Side-chain swaps in a nanobody modelled against a polymerase beta nucleotidyltransferase domain-containing protein

The target, a polymerase beta nucleotidyltransferase domain-containing protein from candidate phyla bacteria: MFSMLDRYIPQIKEVIKDFDPSLRNRYFIFGSSISKERFNDIDIGVIGANASGIRVSDLKEKIEDTTIPYFFDIIDFDSAEKSFTDYVFNNKVLWMN

The starting nanobody, numbered sequentially along its chain: QVQLQESGGGLVQAGGSLRLSCAASGTNFSILLMGWYRQAPGKEREFVAAIKGDGRAKYADSVKGRFTISRDNAKNTVYLQMNSLKPEDTAVYYCAVLGFYLGSGDLKDYWGQGTQVTVSS

Computed backbone of the complex, before any changes:
């Protein structure tokens, strides 16, 4: 159950909207399928960053500047290897937009 | 099943210090995201601080610079050092596990019973 994380989903969506007001990119939470050592980091995938020109490091800085009680990794899926992206999408993801 | 037991609360004068402890049992403590929340009378429970297994921490704006969260993985214990206490810090303080698995129901939030902190002016 994601009861505590569920309480913060609106705040995460708000940070994304403030960061990318046009929502030209797609954003999603993934990660439970990646590593047990990273289960308390929230992984956010970004699709479209190459075309939009945004930098995922800027989103990471913005979201970590909040008081949301989680830690985040932002993954640029446009530059990720196909084997990794296929693995992620063979599992459940939570779309932010 | 995770069990959390808080201790260290009490009555303290404004400007004083207290150290809260939270002992955890029933799970692998070193992989947990641990946190402190507080609830004042008539208010909703609010975030205070969280600490990752590797020691990285986050704080609410209202406590930054005054409170320090820490953990001792060998003792399965998380601490909250509260300095420069103010009357507005008066609340019941709760230890929590802020677990997370996307699509899993195995790891859930767990709460302790709470410990009262009262800061007199």

All the structures and changes in binding described here are computed predictions, and none has been measured.

The first variant, L98→G in CDR3, makes the modelled interaction much weaker. In the starting design, our incumbent, L98 rests against the target's M4 and Y70. With glycine there, the nanobody has no reliable placement on the target. Glycine removes a hydrophobic side chain and loosens the backbone, and either could be responsible.

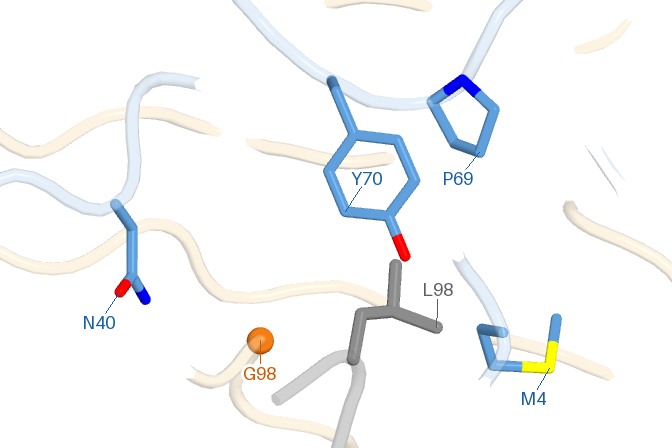
L98→G beside target M4, P69 and Y70, with the old side chain gray, the new one orange and the target's residues blue. These views use one predicted model apiece and draw its polar contacts as dashes; the discussion ignores those that don't recur across predictions.

With K58→R in CDR2, predicted binding is far weaker. The incumbent's lysine lies along the target's P69 and F71 and hydrogen bonds to the backbone of target I68 and Y70. Arginine keeps the charge, yet the complex becomes too uncertain to read. I suspect the site suits lysine's compact ammonium tip better than a broad, flat guanidinium.

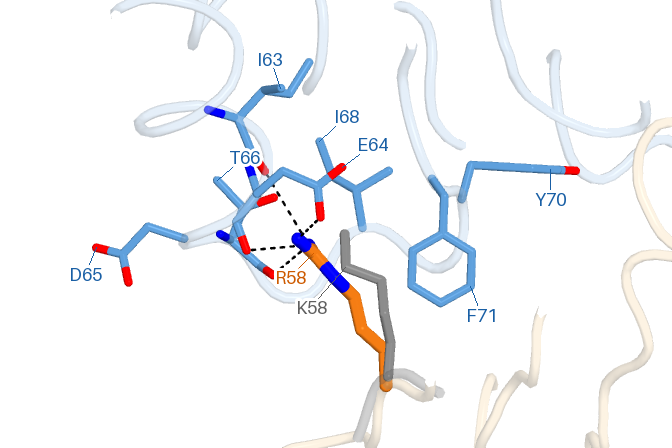
K58→R near target I68, Y70 and F71.

L33→R, in CDR1, is computed to be unfavorable. Leucine sits against the target's N40 and Y70, and the arginine variant has no dependable binding mode. A long, charged side chain may be hard to accommodate beside that aromatic ring.

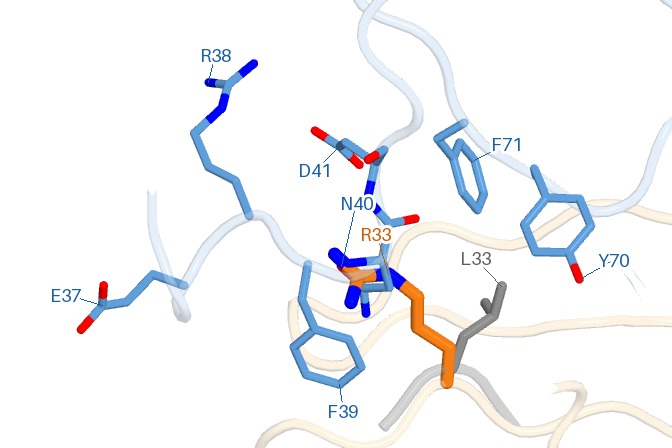
L33→R near target N40, D41 and Y70, with the variant overlaid on the incumbent's pose.

Under L33→E the modelled interaction gets much weaker. Again there is no trustworthy arrangement to compare with leucine's contacts at target N40 and Y70. Both charges have now fared poorly, which suggests a cost for shielding a charged group from water here. The target's nearby D41 might also repel glutamate.

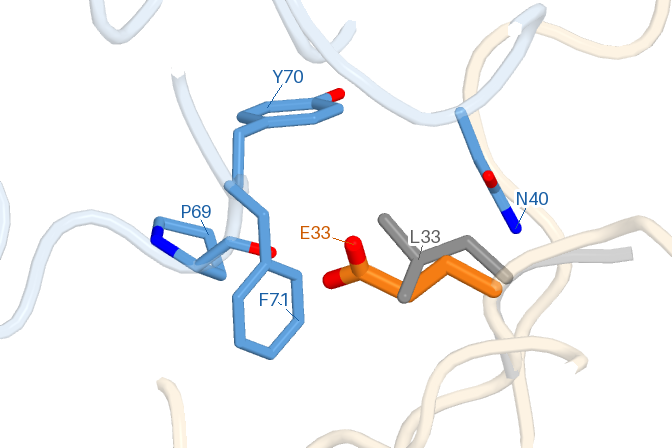
L33→E near target N40 and Y70, with the variant overlaid on the incumbent's pose.

The pair K52→V/L98→E is computed to be strongly unfavorable. In CDR2, K52 forms a salt bridge with the target's D41 and touches its N40 and F71. Valine cannot make that bridge, while glutamate brings a charge to where L98 meets target M4 and Y70. The variant's placement is unresolved, and the loss cannot be divided between the swaps.

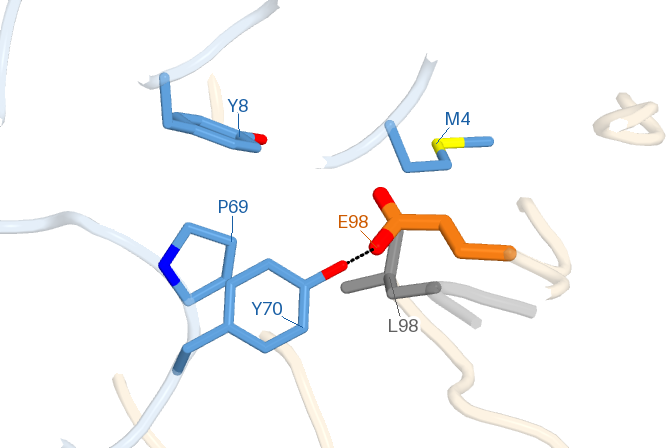
The L98→E swap near target M4, Y8 and Y70.

K58→Q leaves predicted binding much weaker, with no convincing model of the complex. Glutamine can donate hydrogen bonds, but it is shorter than lysine and neutral. Taken with the arginine result, this suggests that holding the target's backbone at I68 and Y70 takes lysine's particular combination of reach, shape and charge.

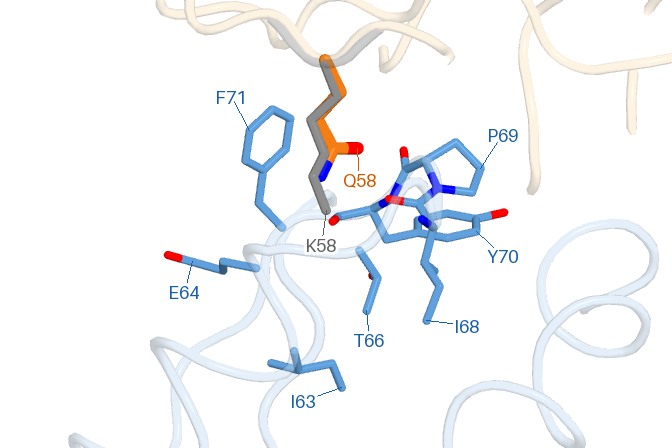
K58→Q near target I68, P69 and Y70, with the variant overlaid on the incumbent's pose.

For R56→Y/F100→E, the modelled interaction weakens sharply. The incumbent's R56, in CDR2, pairs with the target's D41 and leans on its F71, while F100 in CDR3 meets target L5 and I42. Tyrosine gives up the salt bridge, and glutamate offers a charge to a greasy patch. Either might do the damage, and the resulting structure is too doubtful to tell us which.

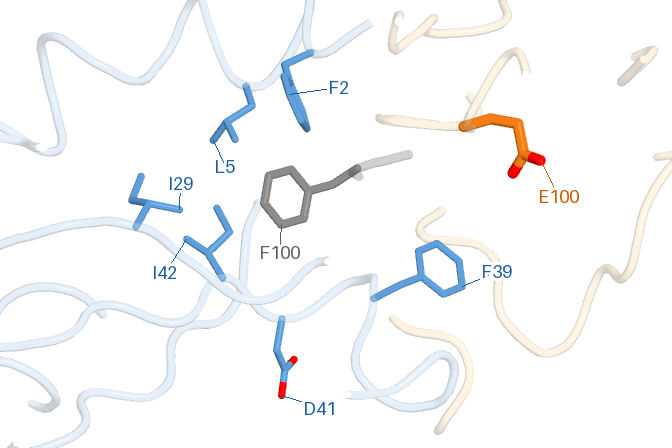
The F100→E swap near target L5 and I42, with the variant overlaid on the incumbent's pose.

Y101→D/D109→L, both in CDR3, gives far weaker predicted binding. Y101 lies against the target's S32, and D109 hydrogen bonds to target S3 and the backbone of M4. Aspartate offers less surface than tyrosine, and leucine's side chain cannot accept hydrogen bonds. Both are plausible costs, but the variant settles into no clear position and neither swap is isolated.

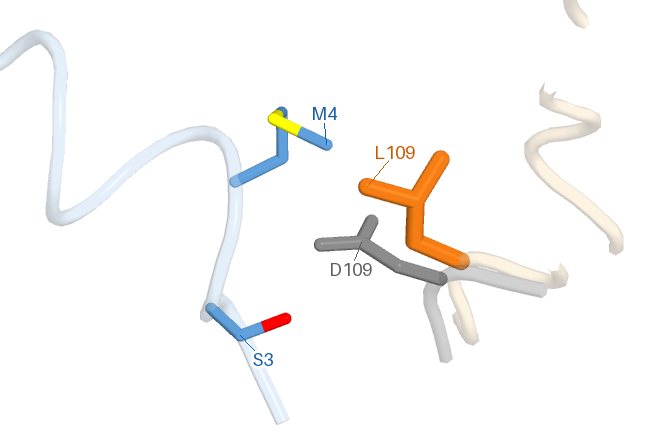
The D109→L swap near target S3 and M4, with the variant overlaid on the incumbent's pose.

L102→Y in CDR3 leaves predicted binding about the same. Leucine touches the target's F30, whereas tyrosine reaches target K92, V93 and L94 and makes a main-chain hydrogen bond with G31. Elsewhere, the nanobody's F100 picks up target I29 and its L33 loses target N40. The contacts seem to be traded without net benefit, and the starting design remains the incumbent.

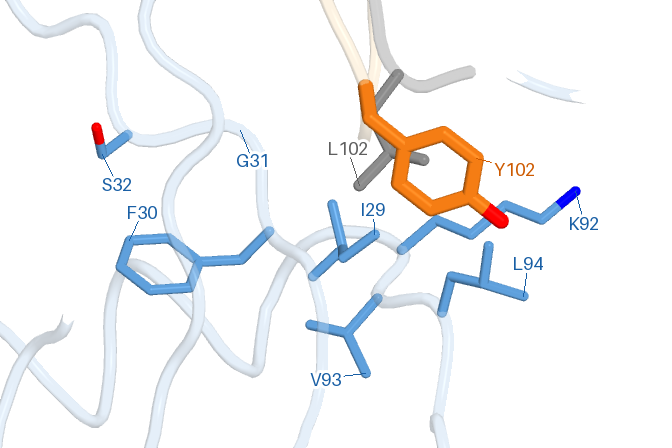
L102→Y among target F30, G31, K92, V93 and L94.

With L33→H/G105→K, the modelled interaction is essentially unchanged. Histidine leaves the target's Y70, lies against N40, D41 and F71, and hydrogen bonds to D41 and, through backbone, to N40. In CDR3, G105 only grazes target M1, while lysine hydrogen bonds to target N91.

The whole nanobody also shifts. Its Y37, F47 and A50 gain contacts with target P69, T67 and F71 respectively. However, Y37 loses its hydrogen bond to target Y8, K52 its salt bridge to target D41, and R56 its contact with target F71. So position 33 can take a largely neutral polar ring, at least alongside K105, but the pair is not kept.

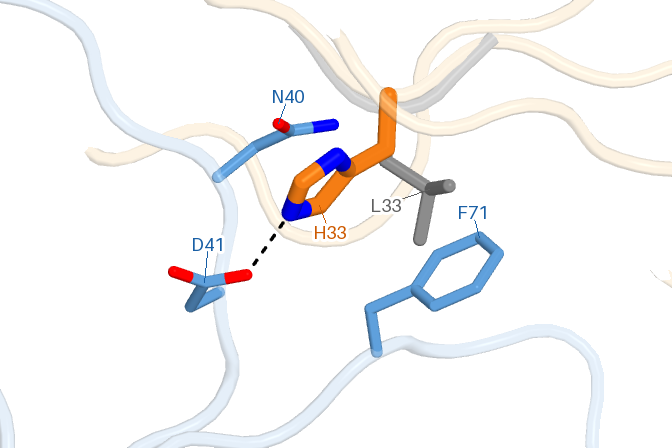
The L33→H swap near target N40, D41 and F71, with the incumbent overlaid on the new pose.

A50→T/A57→T, both in CDR2, makes predicted binding stronger. A50 only brushes the target's P69, while threonine sits against that proline and hydrogen bonds to its backbone. Threonine suits such a spot, with a methyl group for the ring and a hydroxyl for the carbonyl. Position 57 is at the margin of target F71 before and after. The contacts point toward T50, although the swaps are not separated, and both pass into the new incumbent.

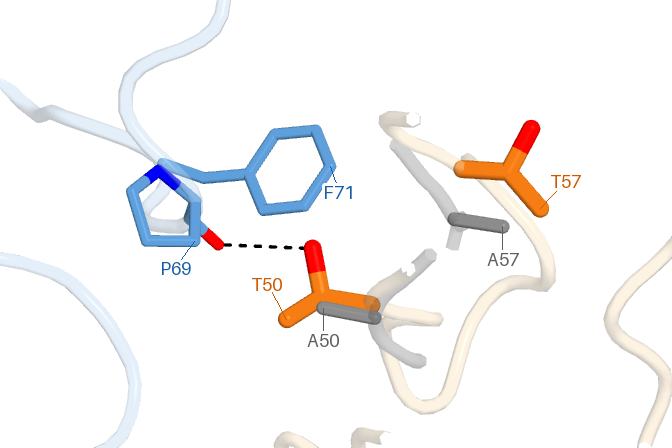
A50→T/A57→T near target P69 and F71.

T57→I/F100→N makes no appreciable difference to predicted binding. Isoleucine stays as remote from the target's F71 as threonine. In this incumbent F100 merely skims target F39, and asparagine contacts target F39 and I42 and hydrogen bonds to the backbone of D41. An aromatic ring at 100 therefore looks dispensable in this setting. The incumbent stands.

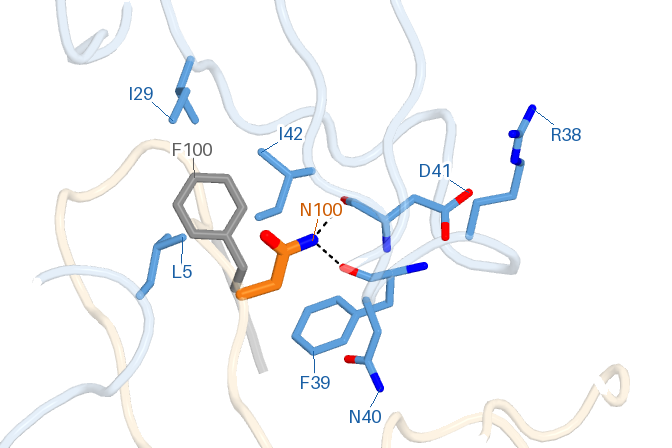
The F100→N swap near target F39, D41 and I42.

With L107→F in CDR3, the modelled interaction gets stronger. Leucine hardly reaches the target's S3 and L5, but phenylalanine nestles against L5, I29 and I42. The nanobody's I31 also gains a main-chain hydrogen bond with target N40, and its K52 gains contact with target F39. This single swap earns the credit, most likely because the larger ring covers a hydrophobic patch that leucine leaves open. F107 joins the incumbent.

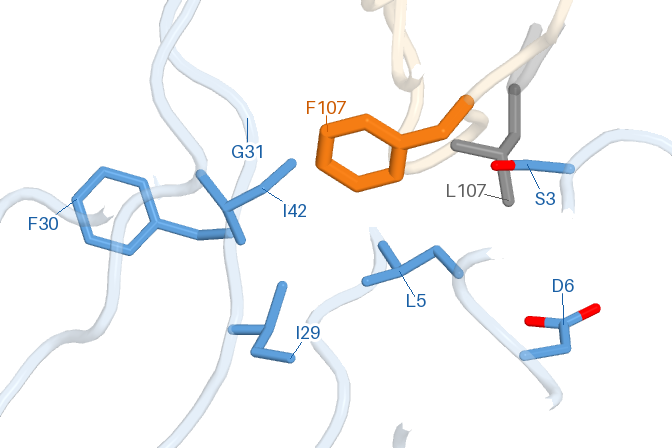
L107→F beside target L5, I29 and I42.

T50→A/G105→S is computed to be strongly unfavorable. Going back to alanine removes the hydrogen bond and snug contact with the target's P69. G105 is at the fringe of target N91 and K92, and serine finds no consistent partner. The nanobody shifts, and although its L98 regains target Y70, it loses the I31 bond to target N40, the D106 salt bridge to target K92 and the F107 contact with target I29. This fits a useful role for T50, but serine may be just as much to blame.

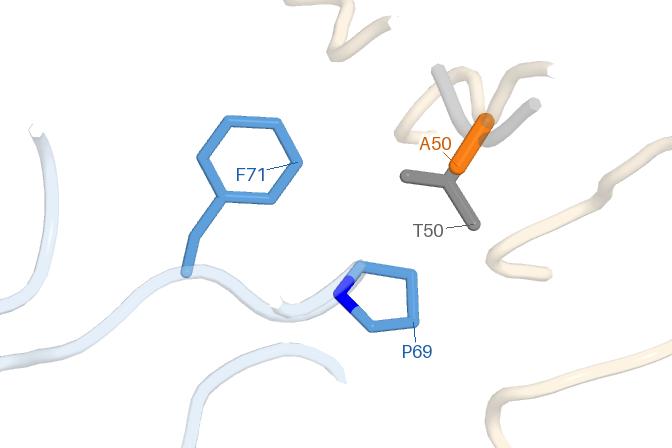
The T50→A swap near target P69 and F71.

Predicted binding is much weaker for K58→N/K108→A, and the complex cannot be placed with any assurance. K108 in CDR3 scarcely meets the target's S3. K58, by contrast, contacts target E64, P69 and F71 and still bonds to the backbone of I68 and Y70, which asparagine is probably too short to do. Given the earlier single swaps at 58, that position is the likelier cause.

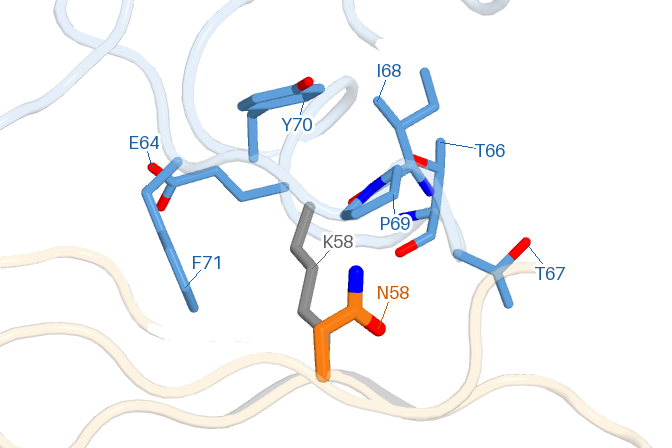
The K58→N swap near target E64, I68 and Y70, with the variant overlaid on the incumbent's pose.

G99→A/K108→Q, both in CDR3, is computed to be favorable. G99 makes a backbone hydrogen bond with the target's N40, and alanine instead rests against target Y70. Where K108 only grazes target S3, glutamine lies along target F2 and hydrogen bonds to its backbone. The nanobody's F107 exchanges target I42 for M1. The added methyl may steady the loop as well as fill space, and the amide suits exposed backbone, but their shares are unknown. This variant becomes the incumbent.

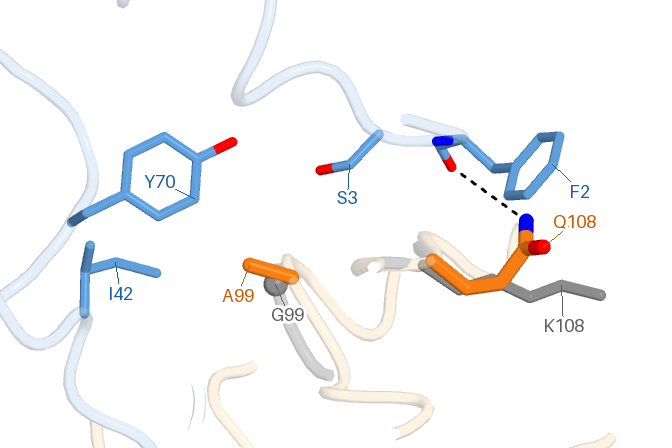
G99→A/K108→Q near target F2, S3 and Y70.

With D54→K/G105→S, the modelled interaction gets far weaker. Position 54 in CDR2 touches the target's F39 as either residue, so that contact does not explain the drop. Serine at 105 again has no stable partner, where glycine was just within reach of target K92. In CDR3, L98 takes over target Y70 from A99, and Y101 loses target G31 and S32. Both variants carrying S105 do badly, so serine may disturb the loop. It is never tried alone, though, and the earlier K105 variant shows that glycine is not always required.

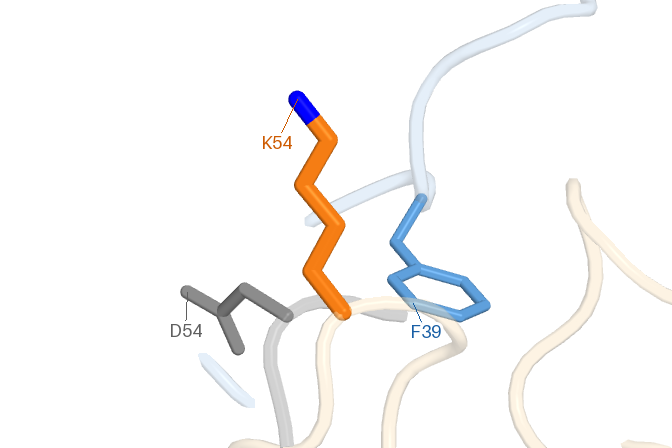
The D54→K swap beside target F39.

S30→H/L33→P, both in CDR1, weakens predicted binding greatly. Position 30 makes no lasting target contact with either side chain. L33 spans the target's N40, Y70 and F71, while proline retains only N40. Further away, the nanobody's T50 and Q108 lose their hydrogen bonds to the backbone of target P69 and F2 respectively. Proline's short reach and constrained backbone make it the natural suspect, though histidine cannot be cleared.

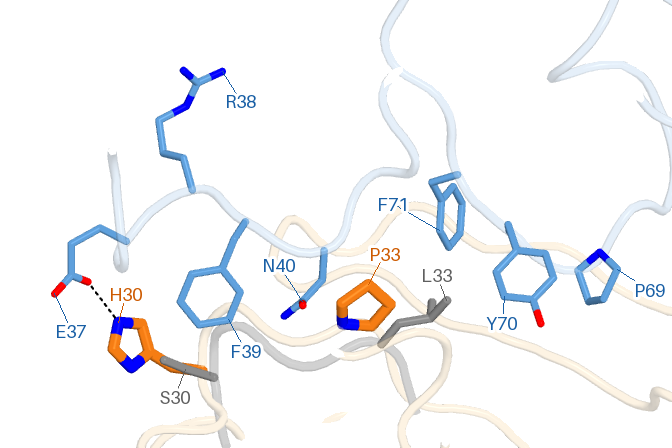
S30→H/L33→P near target N40, Y70 and F71.

The best design overall carries A50→T/A57→T/G99→A/L107→F/K108→Q. Its predicted binding is much stronger than that of the starting nanobody, and its interface is modelled with confidence.

Its sequence is: QVQLQESGGGLVQAGGSLRLSCAASGTNFSILLMGWYRQAPGKEREFVATIKGDGRTKYADSVKGRFTISRDNAKNTVYLQMNSLKPEDTAVYYCAVLAFYLGSGDFQDYWGQGTQVTVSS

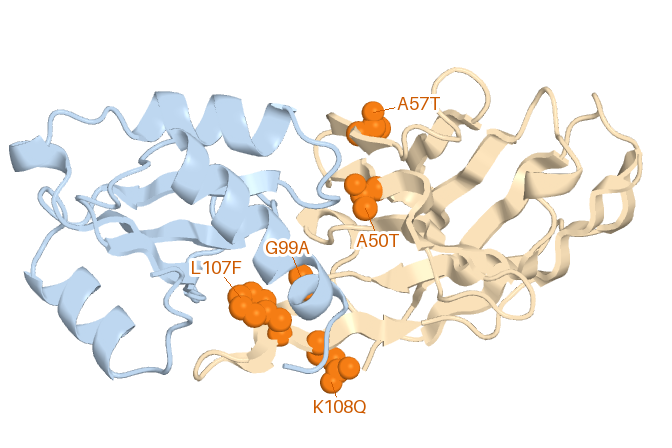
The whole final complex, with the target pale blue, the nanobody pale orange and the side chains that differ from the start as orange spheres.

The predictions favor a binder that combines hydrogen bonds to this target's exposed backbone with close hydrophobic contact. Along the target's I68 to F71, they favor lysine at nanobody position 58, threonine at 50, leucine at 33 and a small alanine at 99, with framework F47 against target P69. The nanobody's K52 supplies a positive partner for target D41. Its R56 rests on target F71 but ends up close to the like charge of target K60, so the case for arginine there is less clear.

Toward the target's N-terminus, the favored side chains are an aromatic ring at 107 for target M1, L5 and I29, an amide at 108 for the backbone of target F2, and aspartate at 109 for target S3 and the backbone of M4. Framework Y37 and W111 cover target M4, and the nanobody's Y101 lies against target G31 and S32. Several of these preferences rest on contacts or paired swaps, and the firmest single-swap evidence is for K58 and F107.

Nanobody positions 57, 100 and 102 appear to allow some latitude. The predictions argue against replacing K58, even with arginine, against arginine or glutamate at 33, and against glycine at 98. More tentatively, they disfavor proline at 33, serine at 105, glutamate at 98 or 100, and giving up the polar contacts of K52 or D109.